# Designing a minibinder against a bacterial dioxygenase

This site on a bacterial dioxygenase poses a mixed chemical problem: a β-strand edge offers backbone hydrogen bonds, while the surrounding aromatic and aliphatic groups need cover from water and lie among histidines and glutamates. All structures and outcomes here come from computational prediction, and real binding may differ.

Target sequence: MSCCRFPLAIAVKDIDEAKSFYCDFLGCEEGNSEKGWVDINFWGNELTLHIAGEDELKMTHRHHVDMAEVCVPHFGIHLSREDFDEVKRRIQSSDEYDFLDAPFLRFKDGYREQETFFIRDPSGNAVEIKTMKTPESLWDTTS

Starting binder, 67 residues: ENLYELLMTHPRVKGFAIMFVPEEAKVVVQVKLKNGTELTFVADLDGFDDEDYEAFVREIREAIESH

Modelled complex:
């Protein structure tokens, strides 16, 4: 049985600029494209980058991402420890891109132990990168 | 309807996270409403098609509006 990817579309100000971030820097492969959009293979999920008007782009800058403050519109991905560490290393070594929120560890030694950081793409979209010992804790409602 | 746009613009929504979990073939959507309510939705991506996506978005909208 084949698995369908979850479609997510985000607004970007410039396709080539966004591809430099998602493809060249993060290492994602691009897929199909037309005038005004391109699909990105975001660790097995369909992330569509759509050229957007000024109003849509303003929305990406209205919210501050802060896990401690509860926030904020964002999308993200759980990665293996190995993939997480590689992305973290790339950002730590980059002159071009910085953390929005630097890596932090929560719930050390517990069921929900996780490390997280945030980065903004060039259009202001907040991206959460997370790795957890037990990924099921993202949706486990038994507590 | 686009899930990201729904959550970005809905007047009851204070914040949200859409988290891909590829090794489990799931997407987790967490929504915090302005009244303090927190909602969690999980999509199982095995066999997930366009009708499933539309139903998932509808489920989220209805829950936002009923809480």
């Amino acid at each position: 049985m084949s698995c369908c990817r979850f479609p997510l579309a985000i607004a970007v100000k410039d396709i080539d600029e966004a591809k430099s971030f998602y493809c060249d820097f993060l290492g994602c492969e691009e897929g199909n494209s037309e005038k005004g959009w391109v699909d990105i293979n975001f660790w097995g999920n369909e992330l569509t980058l759509h050229i957007a008007g000024e109003d849509e782009l303003k929305m990406t800058h209205r919210h501050h991402v802060d896990m401690a403050e509860v926030c904020v519109p964002h999308f993200g991905i759980h990665l293996s420890r190995e993939d997480f560490d590689e992305v973290k290393r790339r950002i730590q070594s980059s002159d071009e891109y910085d953390f929005l929120d630097a890596p932090f560890l929560r719930f050390k030694d517990g069921y929900r132990e996780q490390e997280t950081f945030f980065i903004r793409d060039p259009s202001g979209n907040a991206v959460e990168i997370k790795t957890m010992k037990t990924p099921e804790s993202l949706w486990d409602t038994t507590s | 309807e686009n899930l990201y746009e729904l959550l970005m613009t809905h007047p009851r929504v204070k914040g949200f996270a859409i988290m891909f979990v590829p090794e489990e073939a799931k997407v987790v959507v967490q929504v915090k409403l302005k009244n303090g309510t927190e909602l969690t939705f999980v999509a199982d991506l095995d066999g997930f098609d366009d009708e499933d996506y539309e139903a998932f978005v509808r489920e989220i909208r209805e829950a936002i509006e009923s809480h």

The binder lays its first strand along the target's His74 to His78, with its first helix alongside and several nonpolar side chains around the target's Phe6. Each trial mutates the incumbent, the best design so far, and is compared with it.

Trial 1. The binder gets lysine in place of Thr9, which rests on the target's Met59, and aspartate in place of Glu23, which grazes the target's His78. The modelled interaction is essentially unchanged, and the incumbent stays. Lys9 keeps the methionine contact and Asp23 only brushes the target's Ser80, so little seems gained or lost.

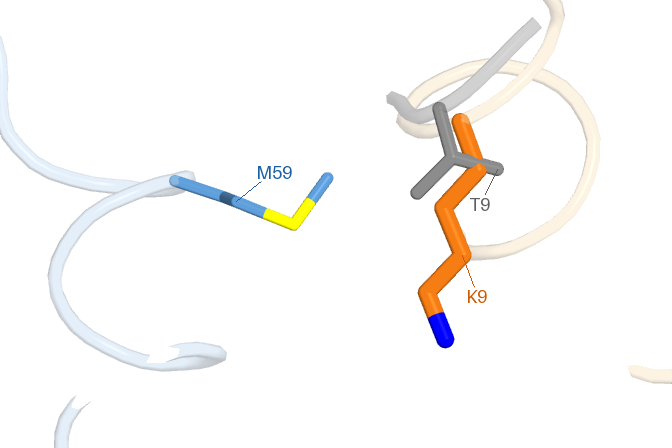
Lysine in place of Thr9 beside the target's Met59, with the old side chain gray, the new one orange and target residues blue. In every panel, a dashed line is a polar contact in that particular model; the text counts only contacts that most of the models share.

Trial 2. The mutations are phenylalanine in place of Leu3, arginine in place of Lys14, and leucine in place of both Phe16 and Ala17. The old residues meet the target's Phe6, Cys71 (faintly), Pro73 and His74, respectively. By the score it is about a tie, and nothing is kept. Arg14 adds a backbone hydrogen bond to the target's Val72 and Leu17 reaches its Phe75, but Leu16 gives up its Pro73; gains and losses may cancel.

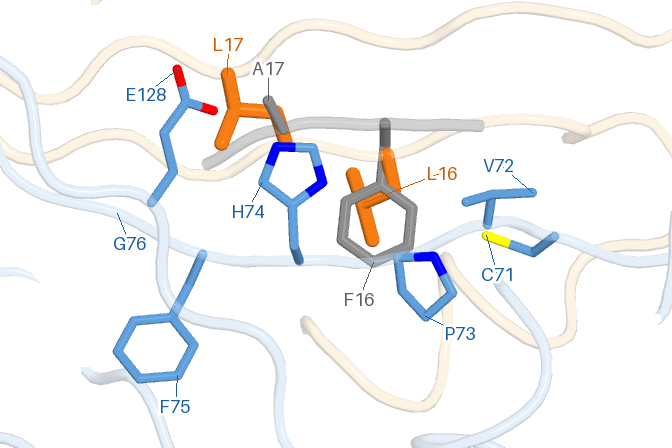
Leucine in place of Phe16 and Ala17, along the target's Cys71 to Gly76.

Trial 3. This variant has leucine in place of Glu5 and Met8 in the first helix, arginine in place of Ala25, and phenylalanine in place of Tyr53. Met8 touches the target's Met59 and Pro73, Tyr53 its Phe6 and Pro7, and the other two nothing consistently. It outperforms in silico and becomes the incumbent. Leu5 now lies against the target's Glu56, while the other contacts are unchanged. Exchanging an acid for packing beside a glutamate plausibly helps, though no mutation is isolated.

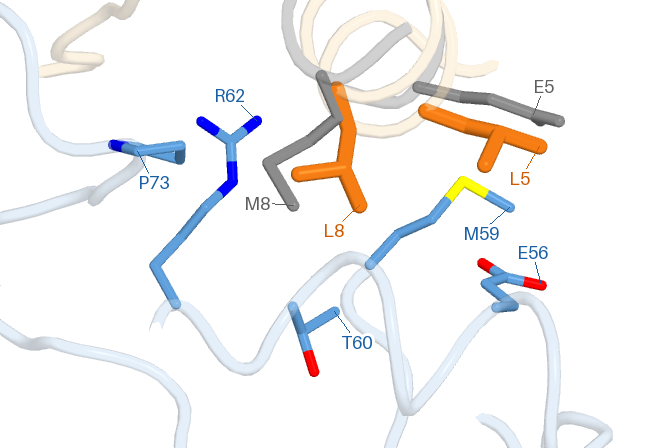
Leucine in place of Met8 and Glu5, near the target's Glu56, Met59 and Pro73.

Trial 4. Tyrosine goes in place of both Pro22, a loop residue on the target's Ile77, and Val27, a strand residue on its Phe6. The result is a poorer predicted binder. Tyr22 reaches the target's Trp43 and Tyr27 hydrogen-bonds to the backbone of its Pro7, but binder residues 3, 20 and 27 all lose the target's Phe6. The added bulk may disturb that cluster.

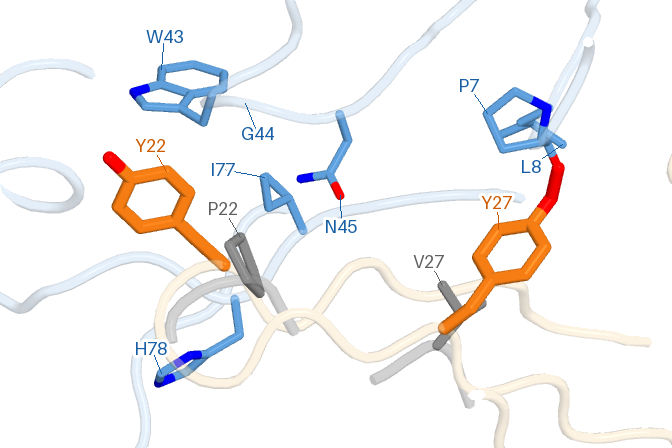
Tyrosine in place of Pro22 and Val27, with the target's Pro7, Trp43 and Ile77.

Trial 5. The first strand takes arginine in place of Phe16, aspartate in place of Met19 and serine in place of Phe20, and the second helix takes methionine in place of Phe53. Among their target partners, Phe16 covers Pro73, Met19 reaches Glu128 and Lys130, Phe20 sits among Phe6, Leu8, Phe42, Asn45 and Ile77, and Phe53 meets Phe6 and Pro7. The variant underperforms badly in silico, and no reliable placement emerges. Making the strand so polar probably strips away the packing that supports its pairing.

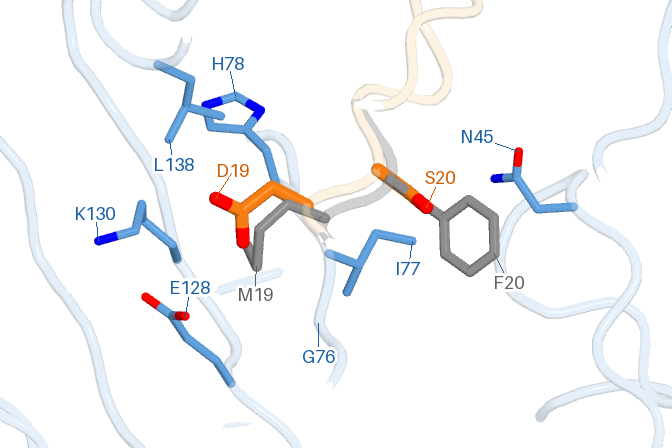
Serine in place of Phe20 and aspartate in place of Met19, overlaid on the incumbent's pose near the target's Asn45, Ile77 and Glu128.

Trial 6. Here the binder has phenylalanine in place of Leu8, leucine in place of Phe16 and Ala43, and tyrosine in place of Ile18. On the target, binder Leu8 touches Met59 and Pro73, Phe16 touches Pro73, Ala43 touches Phe6, and Ile18 touches Leu8. The modelled interaction gets much weaker. Tyr18 spreads onto the target's Phe6 and Phe75, while Phe8 loses its Met59 and Leu16 its Pro73. Leu16 was tolerated in trial 2, so crowding by the larger residues is the likelier cause.

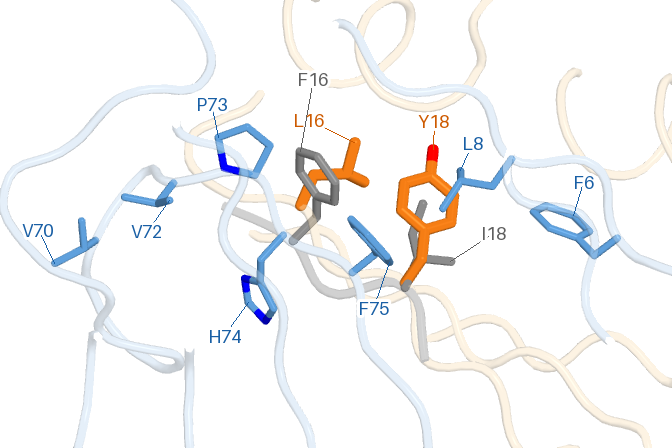
Tyrosine in place of Ile18 and leucine in place of Phe16, with the target's Phe6, Leu8, Pro73 and Phe75.

Trial 7. The pair is isoleucine in place of Asn2, which skims the target's Ala9 and His50, and tyrosine in place of Lys26, which lies on its Trp139. It is far inferior by the score. Tyr26 still meets the tryptophan and Ile2 still skims the alanine, so the contacts do not explain the drop.

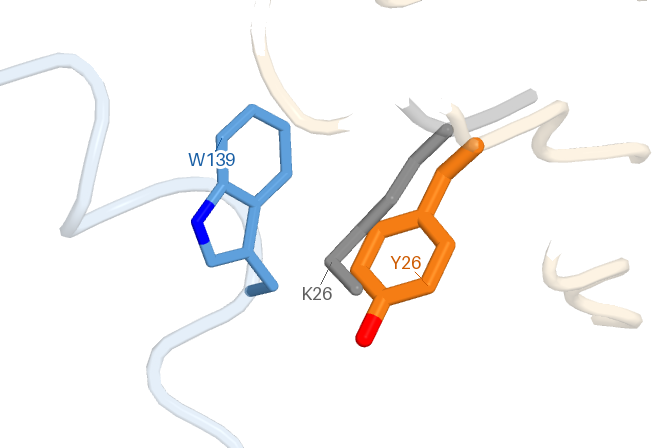
Tyrosine in place of Lys26, beside the target's Trp139.

Trial 8. Glycine goes in place of Ala17, which touches the target's His74, and tyrosine in place of Glu24, which touches its Trp139 and sits close to its like-charged Glu136. This is a better predicted binder, and both mutations enter the incumbent. Tyr24 packs against the target's Pro135, Glu136 and Trp139 and hydrogen-bonds to Glu136. Gly17 hardly reaches the target's His74, while Met19 gains its His78. Trading repulsion for a hydrogen bond and ring packing is an attractive explanation, but the glycine may contribute too.

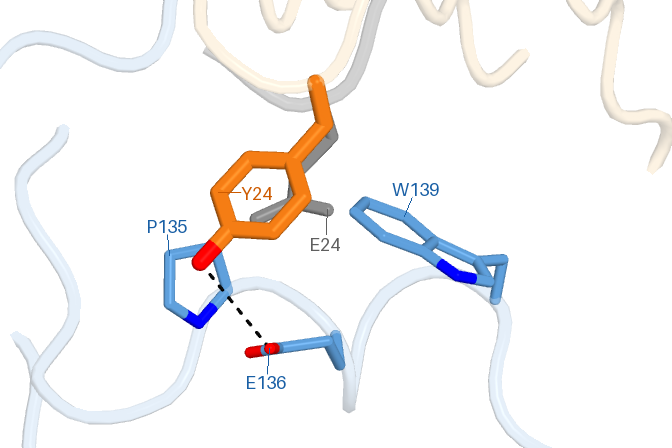
Tyrosine in place of Glu24, with the target's Pro135, Glu136 and Trp139.

Trial 9. The variant carries valine in place of Phe16, on the target's Pro73, and tryptophan in place of Pro22, on its Ile77. It underperforms by a wide margin in silico. Trp22 reaches the target's Trp43, but Val16 leaves its Pro73, and the first helix loses contacts with its Met59 and Phe75. As in trial 4, an aromatic at position 22 accompanies lost packing elsewhere, perhaps because proline sets the loop's shape.

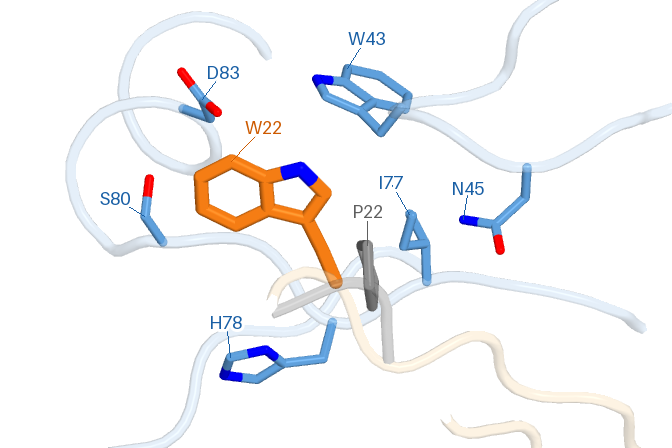
Tryptophan in place of Pro22, near the target's Trp43, Ile77 and His78.

Trial 10. Methionine goes in place of Tyr24, the partner of the target's Pro135, Glu136 and Trp139, and leucine in place of Phe53, on its Phe6 and Pro7. The modelled interaction weakens sharply. Leu53 keeps its partners, but Met24 loses the proline contact and the hydrogen bond. That suggests the tyrosine matters, although the smaller leucine may also pack less well.

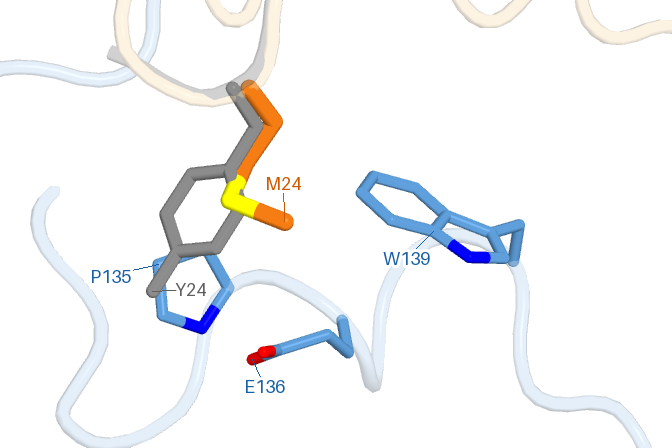
Methionine in place of Tyr24, with the target's Pro135, Glu136 and Trp139.

Trial 11. The mutations are glutamine in place of Leu5, lysine in place of Phe16, aspartate in place of Phe20 and methionine in place of Tyr24. These residues cover, in order, the target's Glu56, Pro73, the pocket around Phe42, and Pro135 with its neighbours. The variant is a far poorer predicted binder, and its position is uncertain. Three rings are gone, and burying aspartate in a mostly nonpolar pocket is likely to be costly.

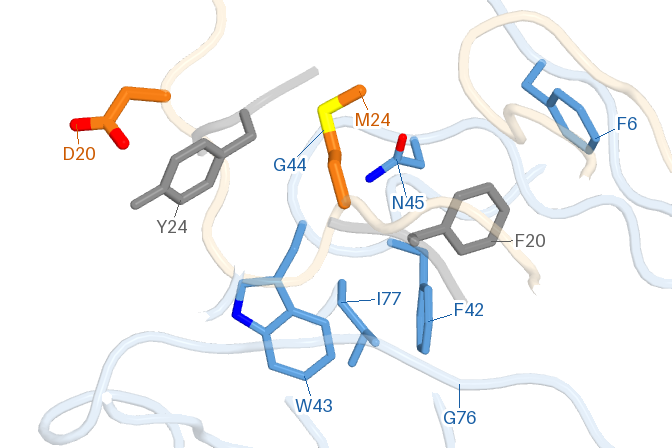
Aspartate in place of Phe20 and methionine in place of Tyr24, overlaid on the incumbent's pose, with the target's Phe6, Phe42 and Ile77.

Trial 12. The binder takes histidine in place of Leu5, asparagine in place of Gly17, phenylalanine in place of Lys32 and methionine in place of Val42. Leu5 and Val42 touch the target's Glu56 and Trp139; Gly17 skirts its His74, and Lys32 its Val70 and Cys71. By the score the variant is inferior. Asn17 hydrogen-bonds to the target's His74 and Glu128, and Phe32 meets its Cys71, but the first helix loses its contacts with the target's Glu56 and Met59. That loss may outweigh the new bonds.

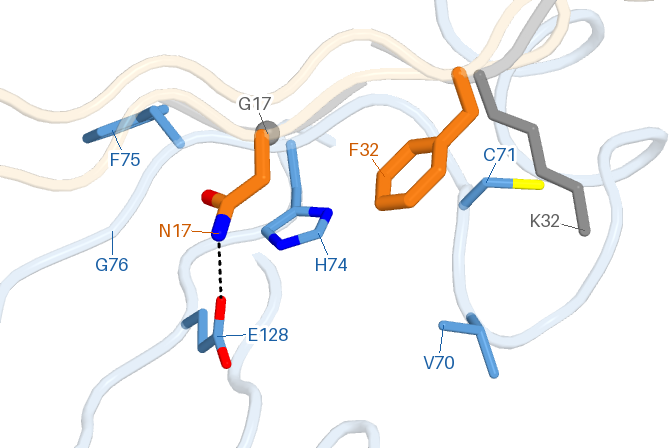
Asparagine in place of Gly17 and phenylalanine in place of Lys32, near the target's Cys71, His74 and Glu128.

Trial 13. This set is leucine in place of Asn2, isoleucine in place of Tyr4, aspartate in place of Lys26 and valine in place of Leu45. Tyr4 spans the target's Leu8, Ile10, His74 and Phe75; Asn2 grazes its Ala9 and His50, Lys26 touches its Trp139, and Leu45 its Phe6. The design underperforms severely in silico, with no dependable docking. Losing the broad tyrosine ring is one suspect, but positions 2 and 26 also changed in trial 7.

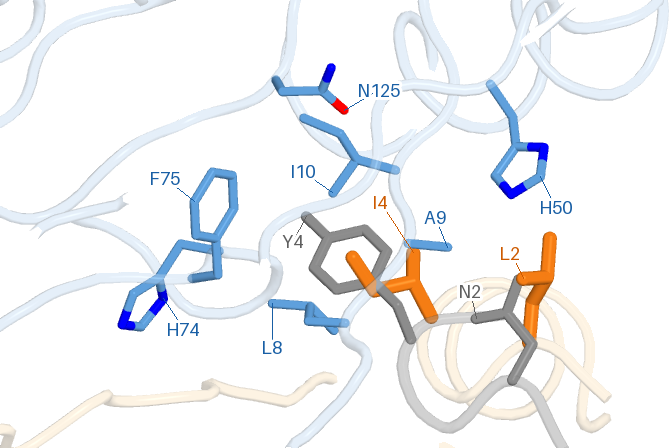
Isoleucine in place of Tyr4 and leucine in place of Asn2, with the target's Leu8, Ile10, His50 and Phe75.

Trial 14. Histidine goes in place of Gly17, near the target's His74, and asparagine in place of Val28, on its Trp139. With them come isoleucine in place of Phe48 and tyrosine in place of Phe53, both on the target's Phe6. The modelled interaction becomes far weaker. All but Ile48 form new hydrogen bonds, yet Asn28 leaves the target's Trp139 and Ile48 moves from its Phe6 to its Arg5. Polar contacts seem a poor exchange for covering those rings.

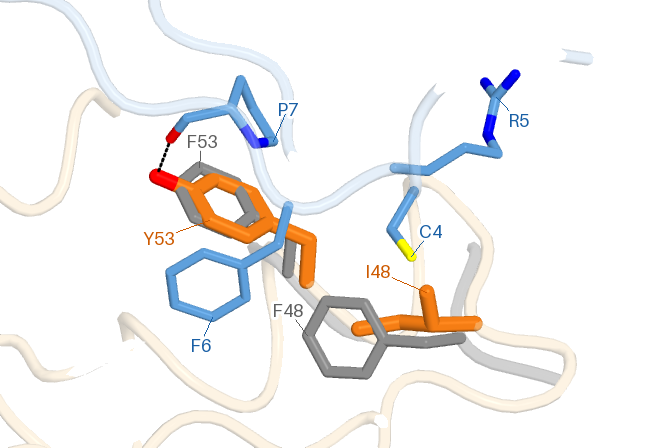
Tyrosine in place of Phe53 and isoleucine in place of Phe48, beside the target's Cys4 to Pro7.

Trial 15. The variant has tyrosine in place of Arg25 and Phe53, threonine in place of Val42, and serine in place of Asp50. Val42 touches the target's Trp139 and Phe53 its Phe6 and Pro7; the others have no lasting partner. It is a poorer predicted binder. Thr42 and Tyr53 keep those contacts, but Tyr24 loses its hydrogen bond and Ala43 slips off the target's Phe6. The cause may be indirect.

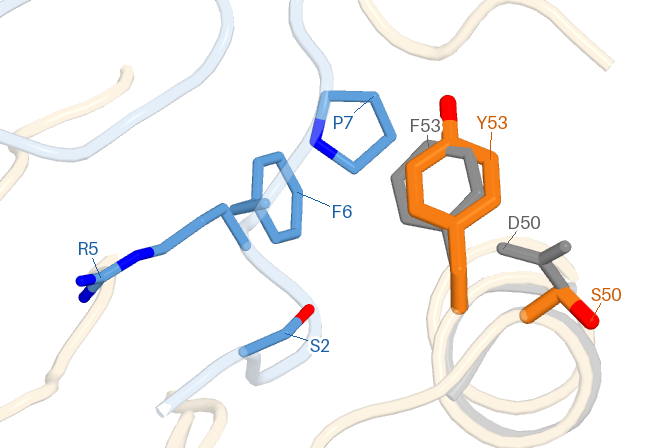
Tyrosine in place of Phe53 and serine in place of Asp50, near the target's Arg5, Phe6 and Pro7.

Trial 16. Serine goes in place of Gly17, beside the target's His74, and alanine in place of Phe20, which fills the pocket around its Phe42. The pair underperforms in silico. Ser17 touches the histidine and Ala20 keeps its backbone hydrogen bonds, but of the pocket only the target's Asn45 stays in contact. Tyr24 also loses its hydrogen bond. The emptied pocket is the likeliest cost.

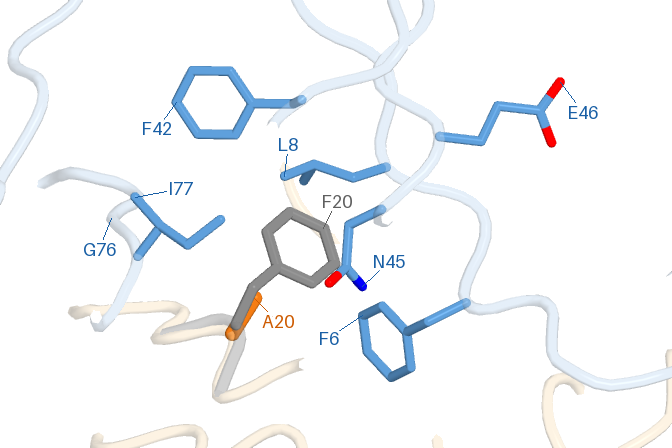
Alanine in place of Phe20, among the target's Phe6, Leu8, Phe42, Asn45 and Ile77.

Trial 17. The first strand receives tyrosine in place of Gly15, which skims the target's Val70 and Cys71, and glutamine in place of Gly17, which skims its His74. The modelled interaction gets weaker. Tyr15 meets the cysteine and Gln17 hydrogen-bonds to the histidine, but Phe16 loses one of its bonds to that histidine and Met19 leaves the target's His78. The new side chains may nudge the strand out of position.

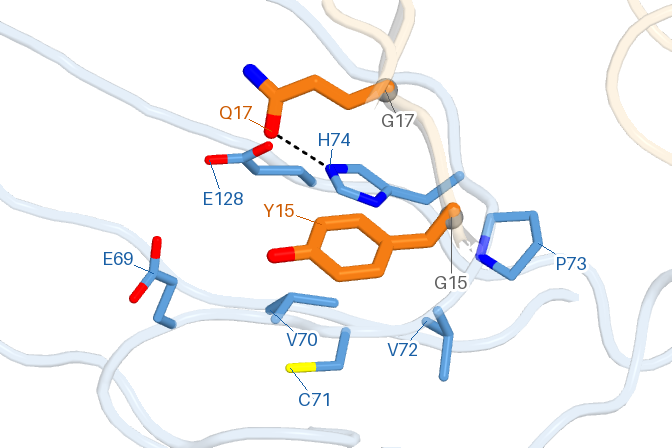
Tyrosine in place of Gly15 and glutamine in place of Gly17, near the target's Cys71 and His74.

Trial 18. The mutations are tyrosine in place of Leu5, on the target's Glu56, and glutamine in place of Met19, which spans its Gly76 to His78, Glu128 and Lys130. The variant is inferior by the score. Tyr5 keeps its partner, whereas Gln19 retains only the target's Ile77, adding a hydrogen bond to its backbone. Methionine's nonpolar reach probably suits this surface better.

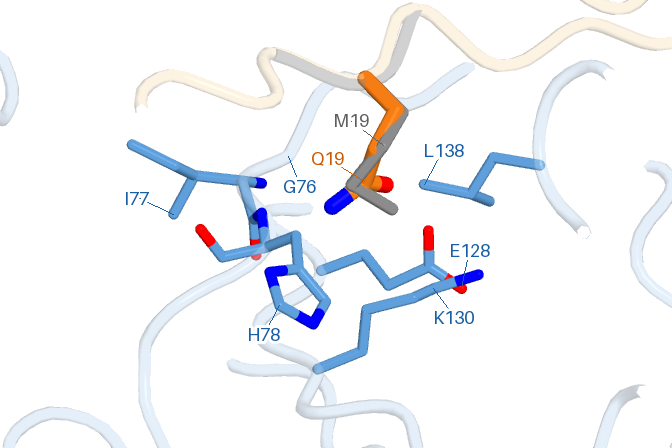
Glutamine in place of Met19, with the target's Ile77, His78, Glu128 and Lys130.

Trial 19. Leucine goes in place of Gly15, near the target's Val70 and Cys71, and methionine in place of Ala43, on its Phe6. The design underperforms in silico. Leu15 packs against the cysteine, Met43 keeps the phenylalanine, and Phe48 gains the target's Pro7, so the contacts leave the decline unexplained.

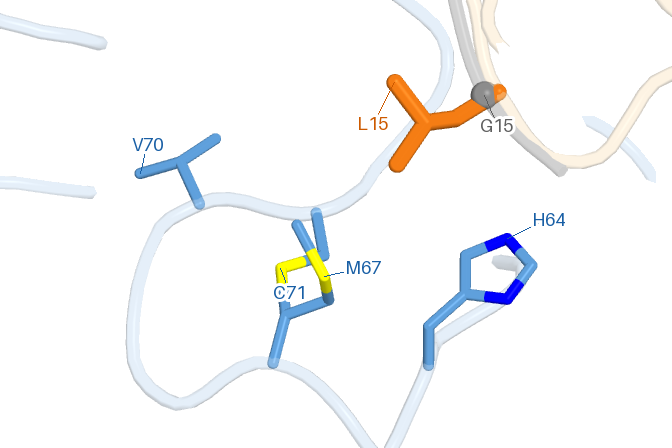
Leucine in place of Gly15, near the target's Val70 and Cys71.

The best design is the incumbent from trial 8, a far better predicted binder than the start, with a confidently modelled interface. It carries Leu5, Leu8, Arg25 and Phe53 from trial 3, plus Gly17 and Tyr24.

Final sequence: ENLYLLLLTHPRVKGFGIMFVPEYRKVVVQVKLKNGTELTFVADLDGFDDEDFEAFVREIREAIESH

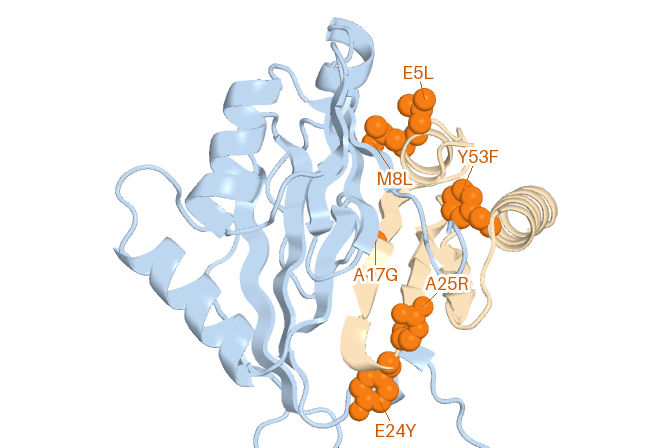
The final complex, with the target pale blue, the binder pale orange and side chains that differ from the start as orange spheres.

For this target, the predictions favor a binder strand paired through residues 16, 18 and 20 with the target's His74, Gly76 and His78 and backed by nonpolar side chains: phenylalanine at 20 in the pocket, methionine at 19, isoleucine at 18, and phenylalanine at 16, where leucine passed in one combination. The target's Phe6 wants a close nonpolar surround, including binder Val27, Phe48 and Phe53. Its Pro135, Glu136 and Trp139 suit tyrosine at 24, with Val28 and Val42 also against the tryptophan. On the first helix, Tyr4 and leucines at 5 and 8 are favored.

The predictions argue against polar residues in the pocket, acids beside the target's glutamates, aromatics in place of Pro22, and extra bulk at binder positions 15, 18 and 43. Because mutations came in groups, these single-position preferences remain inferences. The recurring lesson is to avoid gaining a hydrogen bond or a peripheral contact at the expense of existing nonpolar packing.